Substitutions in a minibinder against a PaREP1 family protein

The site on this PaREP1 family protein from Vulcanisaeta posed a problem of mixed chemistry. Its largely helical surface placed nonpolar side chains beside acids and bases, and covering one kind could mean stripping water from the other. All structures and binding effects described here were computed rather than measured.

Target sequence: MGPDPISLVNTARRDLQTLVNLVSNYERTKDVTILSNIVKLSLSIYDNAINAFLAVKGIRVKDPEHMSQVAHDFIPSEVASADLRDFLIKCLSQTDCNDDYISARIGELGRLVDYVHSVSTHSAIHRGL

Starting binder, 91 residues: SLSPAEEKKKLKKAKEAQKRFAVLVEIYLESQEASKSGEFKSFGLTKKERKSAVKKLKALLKEVKKLKSKNSPEAKKLIKEIKEAIKVAEN

Computed backbone of the complex, before any changes:
Amino acid sequence: MGPDPISLVNTARRDLQTLVNLVSNYERTKDVTILSNIVKLSLSIYDNAINAFLAVKGIRVKDPEHMSQVAHDFIPSEVASADLRDFLIKCLSQTDCNDDYISARIGELGRLVDYVHSVSTHSAIHRGL
Amino acid sequence: SLSPAEEKKKLKKAKEAQKRFAVLVEIYLESQEASKSGEFKSFGLTKKERKSAVKKLKALLKEVKKLKSKNSPEAKKLIKEIKEAIKVAEN
Repeated sequence: MGPDPISLVNTARRDLQTLVNLVSNYERTKDVTILSNIVKLSLSIYDNAINAFLAVKGIRVKDPEHMSQVAHDFIPSEVASADLRDFLIKCLSQTDCNDDYISARIGELGRLVDYVHSVSTHSAIHRGL
Repeated sequence: SLSPAEEKKKLKKAKEAQKRFAVLVEIYLESQEASKSGEFKSFGLTKKERKSAVKKLKALLKEVKKLKSKNSPEAKKLIKEIKEAIKVAEN
């Protein structure tokens, strides 16, 4: 049995706390290994949030490559931009990751998780009442 | 003709690049493992992203092999790591 949406969101929220610590550590040390871990954890948080969102909305996407695009058709752009995942992947795949944007995109990821948590708990309350 | 200092700098940059690409390979492996178990719904890497990573790893391998210091213990270790990453990413 796979994880339910609330479980996925709660994992993402706990991982955000770890991510904040990693970002602080990276800012002090500039260790590229920490940067790589930041992006890897960020991708895991993102994937958990998107999976939870799609599950709560009852949206099935056959091709994993399209899950982000489909989810962002329903997620307000002021919460999270549709290119967030692509940014994280490109930062890992290039030797010149733009550090100036990492903190802003981590903030955007936090907003995404909060939004999905709100949607997930609102849906659960309506069903459970 | 690079100086010894320039060669060391290029090797350091290649090691950093390989570490970044190794993370992409790990994401790919984890998504394959999660897909088999059904426990983790990772998007992984798209086919296009995986092919791009392999292409960049092969280019990096070529650059390290051009160094005068390519037979040093440090360079030999890096070459082995790059070759292993390519092998994993191509599967």

At the start, the binder's first helix lay against target V32, S36, K40, L92 and S93. The following loop set binder F43 among target Y46, D47, I50, M67 and R85, and the second helix passed target D86 and I89. Each design was made from the best sequence so far, called the parent sequence, and compared with it.

Design 1. With K41L, predicted affinity for the target stayed about level. This binder loop position kept its hydrogen bond to target N51, which used the backbone and so needed no lysine side chain. Leucine added contact with target M67, without evident benefit, and was not kept.

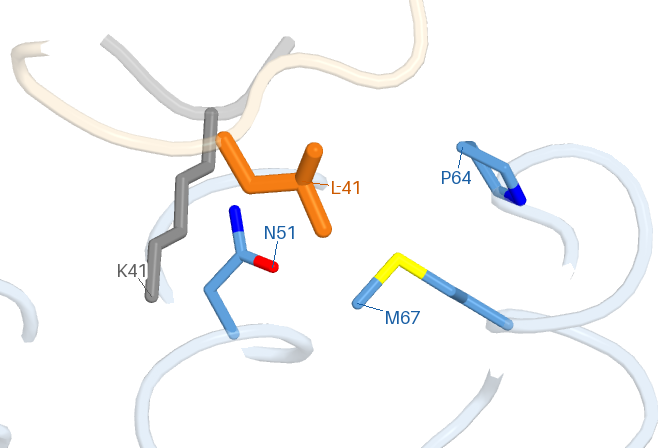
K41L is shown near target N51, P64 and M67, with the old side chain gray, the new one orange and target residues blue. Here and below, any dashes link polar atoms that lie close in one sampled model; the description keeps to bonds found in a majority of the models.

Design 2. The E30Y variant was predicted to bind less strongly than the parent sequence. E30, in the binder's first helix, had formed a salt bridge with target K40. With tyrosine, the binder could not be placed reliably, so its new contacts were unknown. E30 stayed.

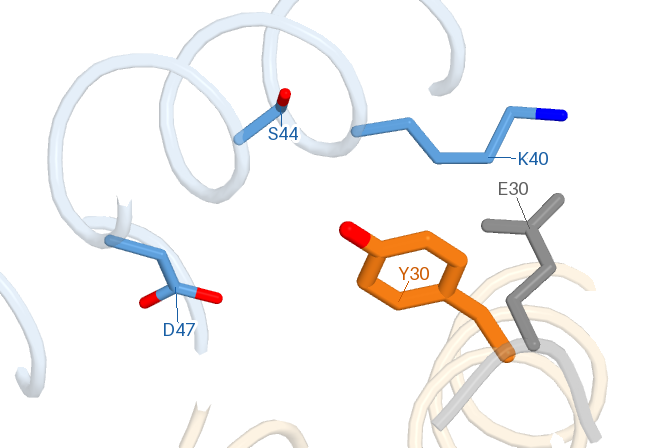
E30Y is shown with target K40, S44 and D47.

Design 3. For E30F, computed affinity was lower than that of the parent sequence. Phenylalanine also removed the charge facing target K40 and gave no dependable model of the complex. It was discarded, and the two results suggested that aromatic rings suited this position poorly.

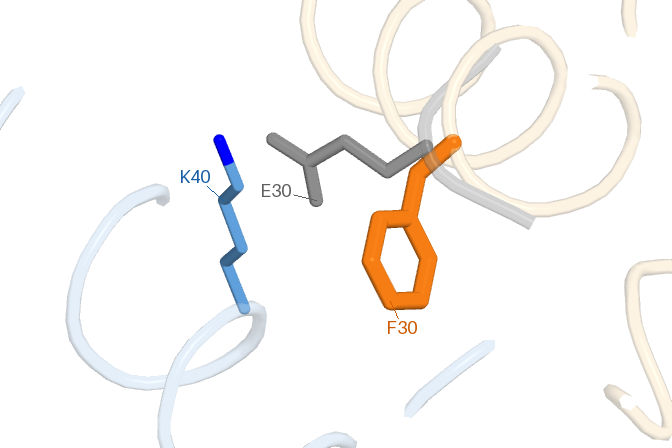
E30F is shown near target K40, with the variant laid onto the earlier design's pose.

Design 4. K19F brought no appreciable change in predicted binding. In the binder's first helix, lysine had only grazed target T33, whereas phenylalanine rested against T33 and S36. The added contact earned no clear advantage, and the parent sequence stood.

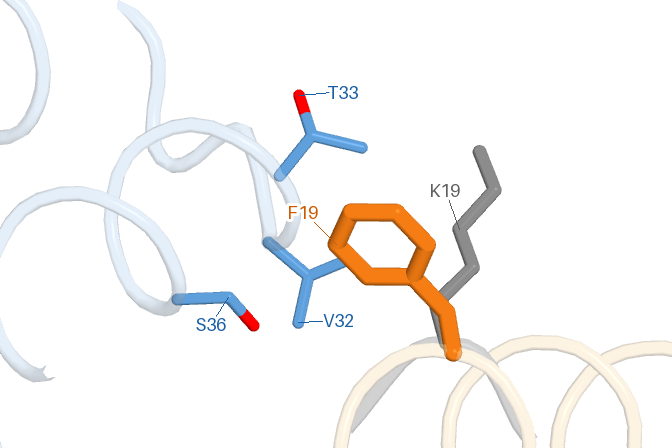
K19F is shown with target V32, T33 and S36.

Design 5. In simulations, V23M/E49K was predicted to bind less favorably than the parent sequence. Binder V23, in the first helix, had touched target S36, K40 and L92. Binder E49, in the second, had lain against target I89, near the like charge of D86. The variant's placement was uncertain, neither substitution could be singled out, and both were dropped.

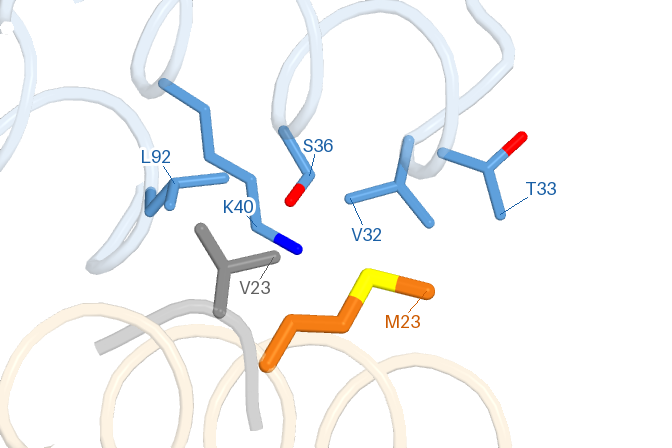
V23M is shown with target S36, K40 and L92 among its neighbors.

Design 6. With E30Q, predicted affinity rose. Glutamine gave up the salt bridge and scarcely reached target K40, while in the binder's loop F40 gained a backbone hydrogen bond to target N51 and F43 gained contact with the same residue. The bridge thus appeared dispensable, implying that the aromatic variants had suffered from their bulk or lower polarity. E30Q was carried forward.

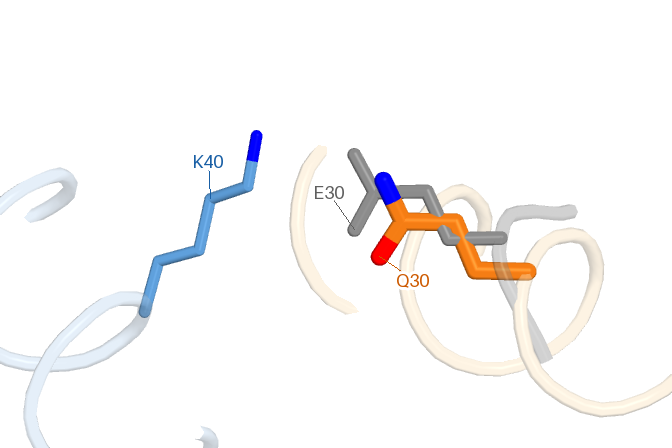
E30Q is shown beside target K40.

Design 7. The F21Q variant was modelled as binding less strongly than the parent sequence. The ring in the binder's first helix had rested on target S93, which glutamine hardly reached, and binder F40 lost its hydrogen bond to target N51. New contacts from binder R20 to target V32 and the C91 backbone, and from binder V23 to target S36, apparently did not compensate. F21 stayed.

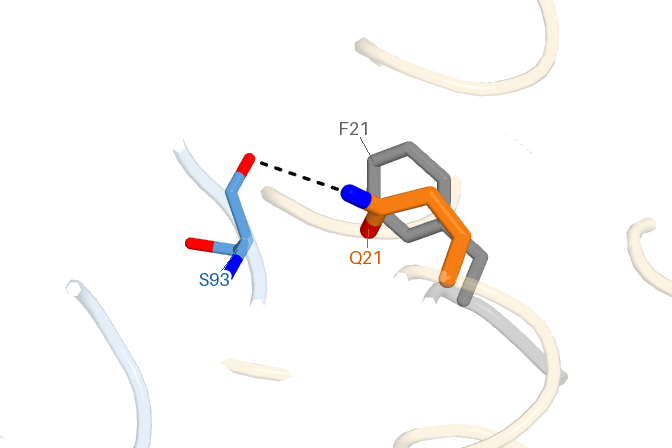
F21Q is shown beside target S93.

Design 8. For F21H, predicted affinity was lower than that of the parent sequence. No trustworthy structure showed whether histidine preserved the contact with target S93. Like glutamine, it may have been too polar or too small to replace phenylalanine, and it was set aside.

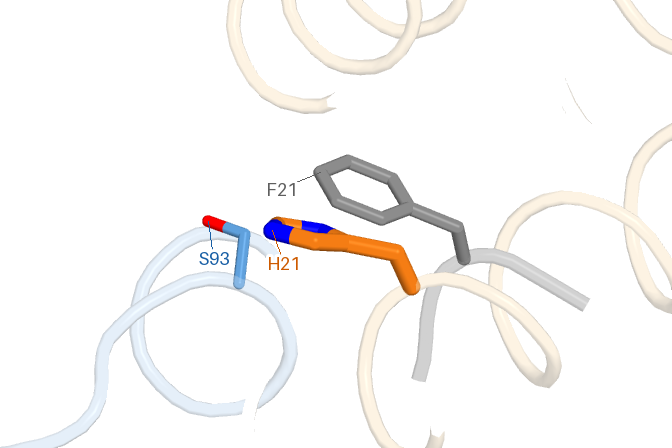
F21H is shown beside target S93.

Design 9. K19G/F21Y left computed binding about unchanged. Glycine lost lysine's faint contact with target T33, while tyrosine kept a ring against target S93. Unless opposing effects cancelled, binder K19 contributed little and tyrosine was tolerated at position 21. Neither substitution was adopted.

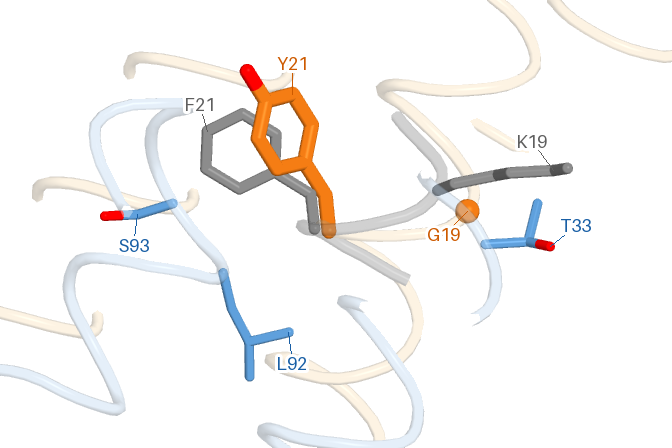
K19G/F21Y is shown with target T33, L92 and S93.

Design 10. In simulations of the complex, T46S/E49K was computed to bind less favorably than the parent sequence. Serine removed a methyl group from the binder loop residue that had touched target E65, and lysine reversed the charge near target D86. With no reliable arrangement of the complex, the cause remained open, and the pair was dropped.

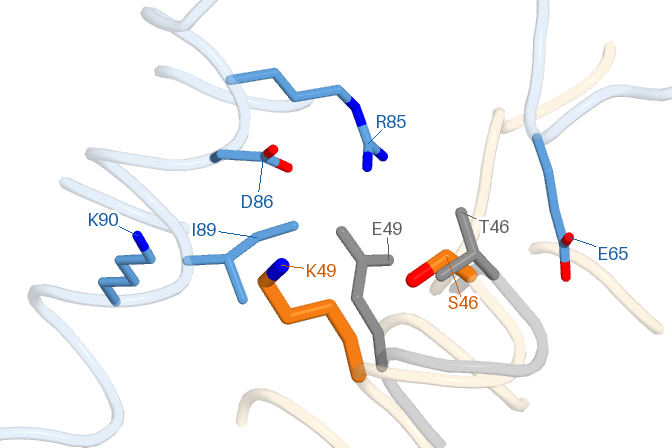
T46S/E49K is shown with target E65, R85, D86, I89 and K90.

Design 11. With F43M/L45Y, predicted affinity fell sharply. In the binder's loop, F43 had nestled among target Y46, D47, I50, N51, M67 and R85, whereas L45 only brushed target I89. Losing the enclosed ring was a plausible cause, but the variant's geometry was unresolved and tyrosine might also have contributed. Both were rejected.

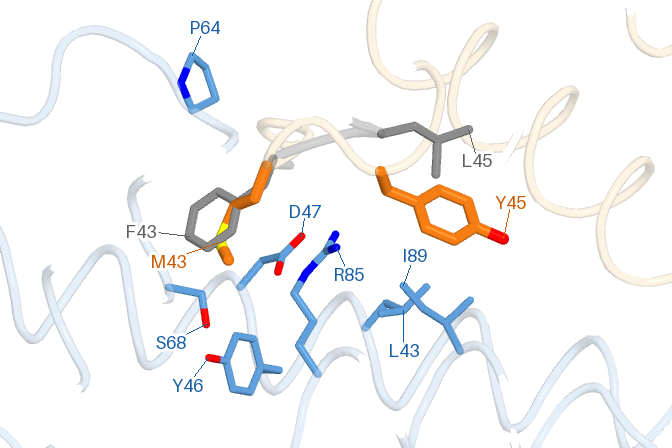
F43M/L45Y is shown with target residues including Y46, D47, R85 and I89.

Design 12. The F40S variant was expected to bind less strongly than the parent sequence. Binder F40 had leaned on target M67, with its backbone hydrogen-bonded to target N51. Serine's contacts could not be established, but its small polar side chain may have supported the loop less well. F40 stayed.

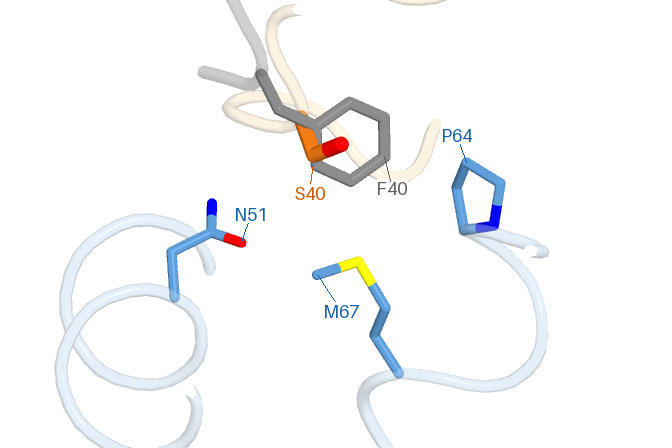
F40S is shown with target N51, P64 and M67.

Design 13. For F43K, computed affinity was far lower than that of the parent sequence. This design isolated binder position 43, although it yielded no credible binding geometry. A flexible, charged chain probably made a poor replacement for a ring beside nonpolar target I50 and M67 and positive R85. F43 was retained.

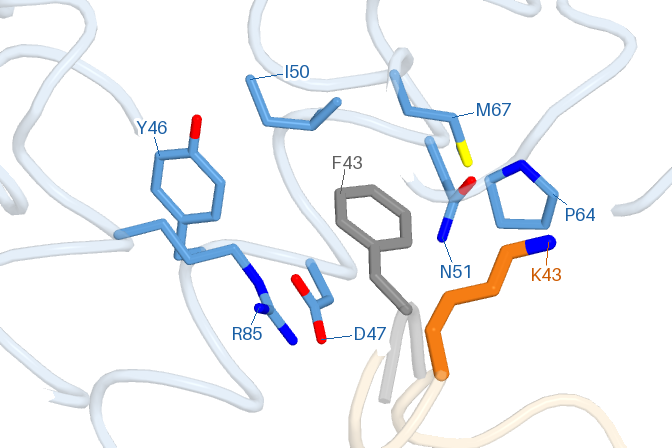
F43K is shown with target residues including Y46, I50, M67 and R85.

Design 14. E26P/E49R was a large predicted step back from the parent sequence. Binder E26 had formed a salt bridge with target K40. Proline removed that charge and, lacking a backbone amide hydrogen, may have disrupted the first helix. Arginine's effect near target D86 could not be separated, the complex was poorly defined, and neither substitution was kept.

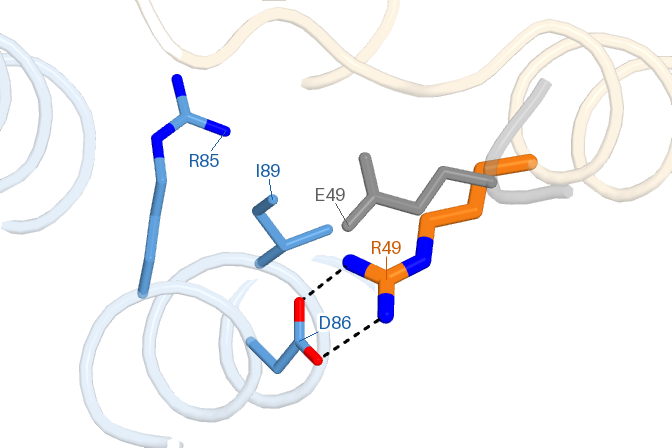
E49R is shown with target R85, D86 and I89.

Design 15. In simulations, K19I was predicted to bind far more favorably than the parent sequence. Isoleucine exchanged lysine's glancing contact with target T33 for packing against target V32. Since the phenylalanine and glycine variants had brought no gain, the benefit probably came from a branched aliphatic side chain fitting against valine, more than from removing a charge. K19I joined E30Q in the parent sequence.

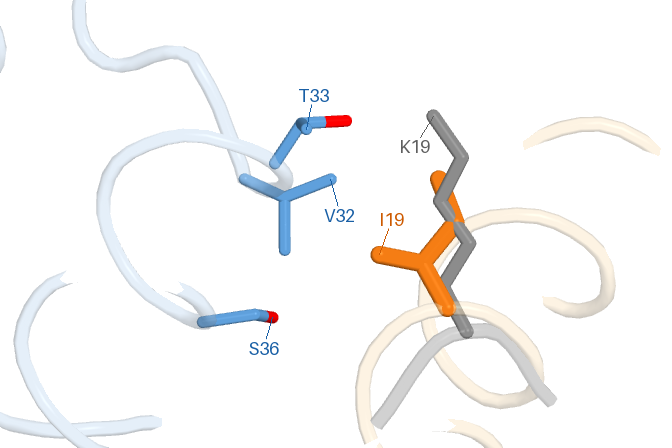
K19I is shown with target V32, T33 and S36.

Design 16. With F21Y/E49K, predicted affinity dropped steeply. Tyrosine still lay on target S93, lysine formed a salt bridge with target D86, and binder R20 gained a hydrogen bond to the target L92 backbone. However, binder position 49 lost contact with target I89, binder F43 lost target N51, and binder K47 lost its backbone hydrogen bond to target E65. Tyrosine's earlier tolerance cast suspicion on E49K, without isolating it. Both were discarded.

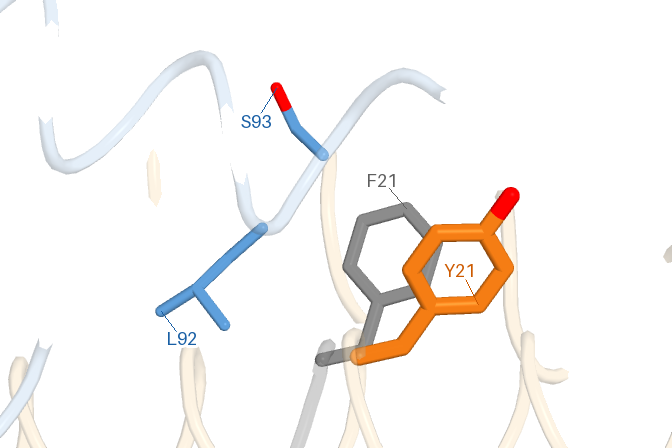
F21Y is shown with target L92 and S93.

Design 17. R20M/E49Q was a predicted improvement on the parent sequence. In the first helix, binder R20 had touched target L92 and hydrogen-bonded to the backbone of target Q94 and T95. Methionine instead lay across the mostly nonpolar patch of target V32, L35, S36 and L92. Binder Q49 kept contact with target I89 and replaced a likely repulsion from D86 with a hydrogen bond, while binder L45 also settled against I89. Either substitution could have supplied the gain, and both were kept.

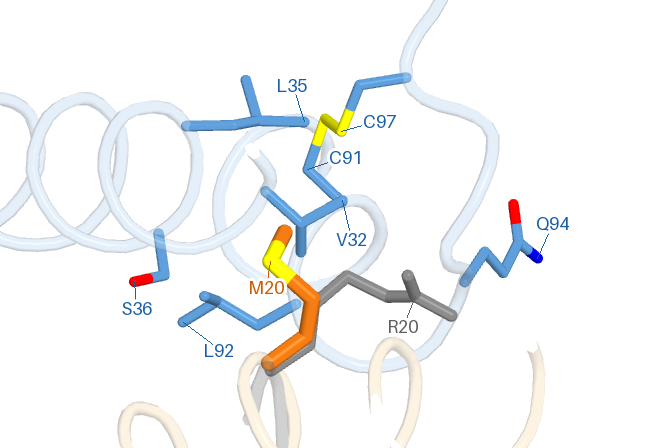
R20M is shown with target residues including V32, L35, S36 and L92.

The best design overall carried K19I/R20M/E30Q/E49Q. It was predicted to bind far better than the starting binder, and its interface was modelled with confidence.

Final sequence: SLSPAEEKKKLKKAKEAQIMFAVLVEIYLQSQEASKSGEFKSFGLTKKQRKSAVKKLKALLKEVKKLKSKNSPEAKKLIKEIKEAIKVAEN

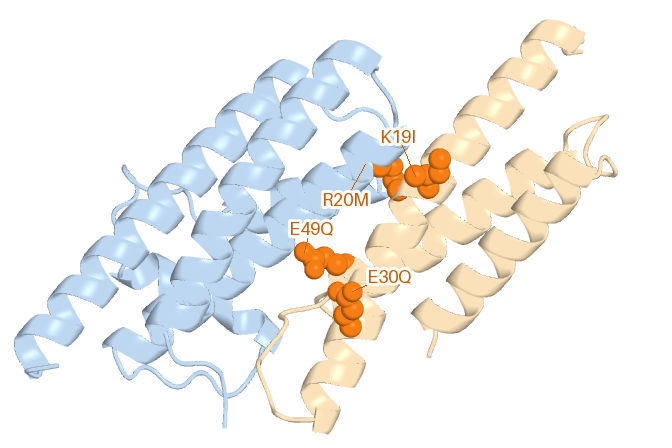
The whole final complex is shown with the target pale blue, the binder pale orange and the side chains that differ from the start as orange spheres.

Against this target, the predictions favored aliphatic side chains along the binder's first helix: I19 against target V32, and M20, V23 and L24 around target L92. They favored phenylalanine at binder position 21, with tyrosine possibly tolerated, and in the loop at position 40 and especially 43. Backbone hydrogen bonds from binder K41, F43 and G44 tied that loop to target N51, D47 and R85, respectively. Near the target's charges, the preferred design kept binder E26 paired with target K40 but used neutral glutamine at binder positions 30 and 49, the latter tested only alongside R20M. The predictions disfavored aromatic rings at binder position 30, glutamine or histidine at 21, serine at 40 and loss of the ring at 43. They also went against every combination with a positive charge at 49, even one that formed a salt bridge to target D86.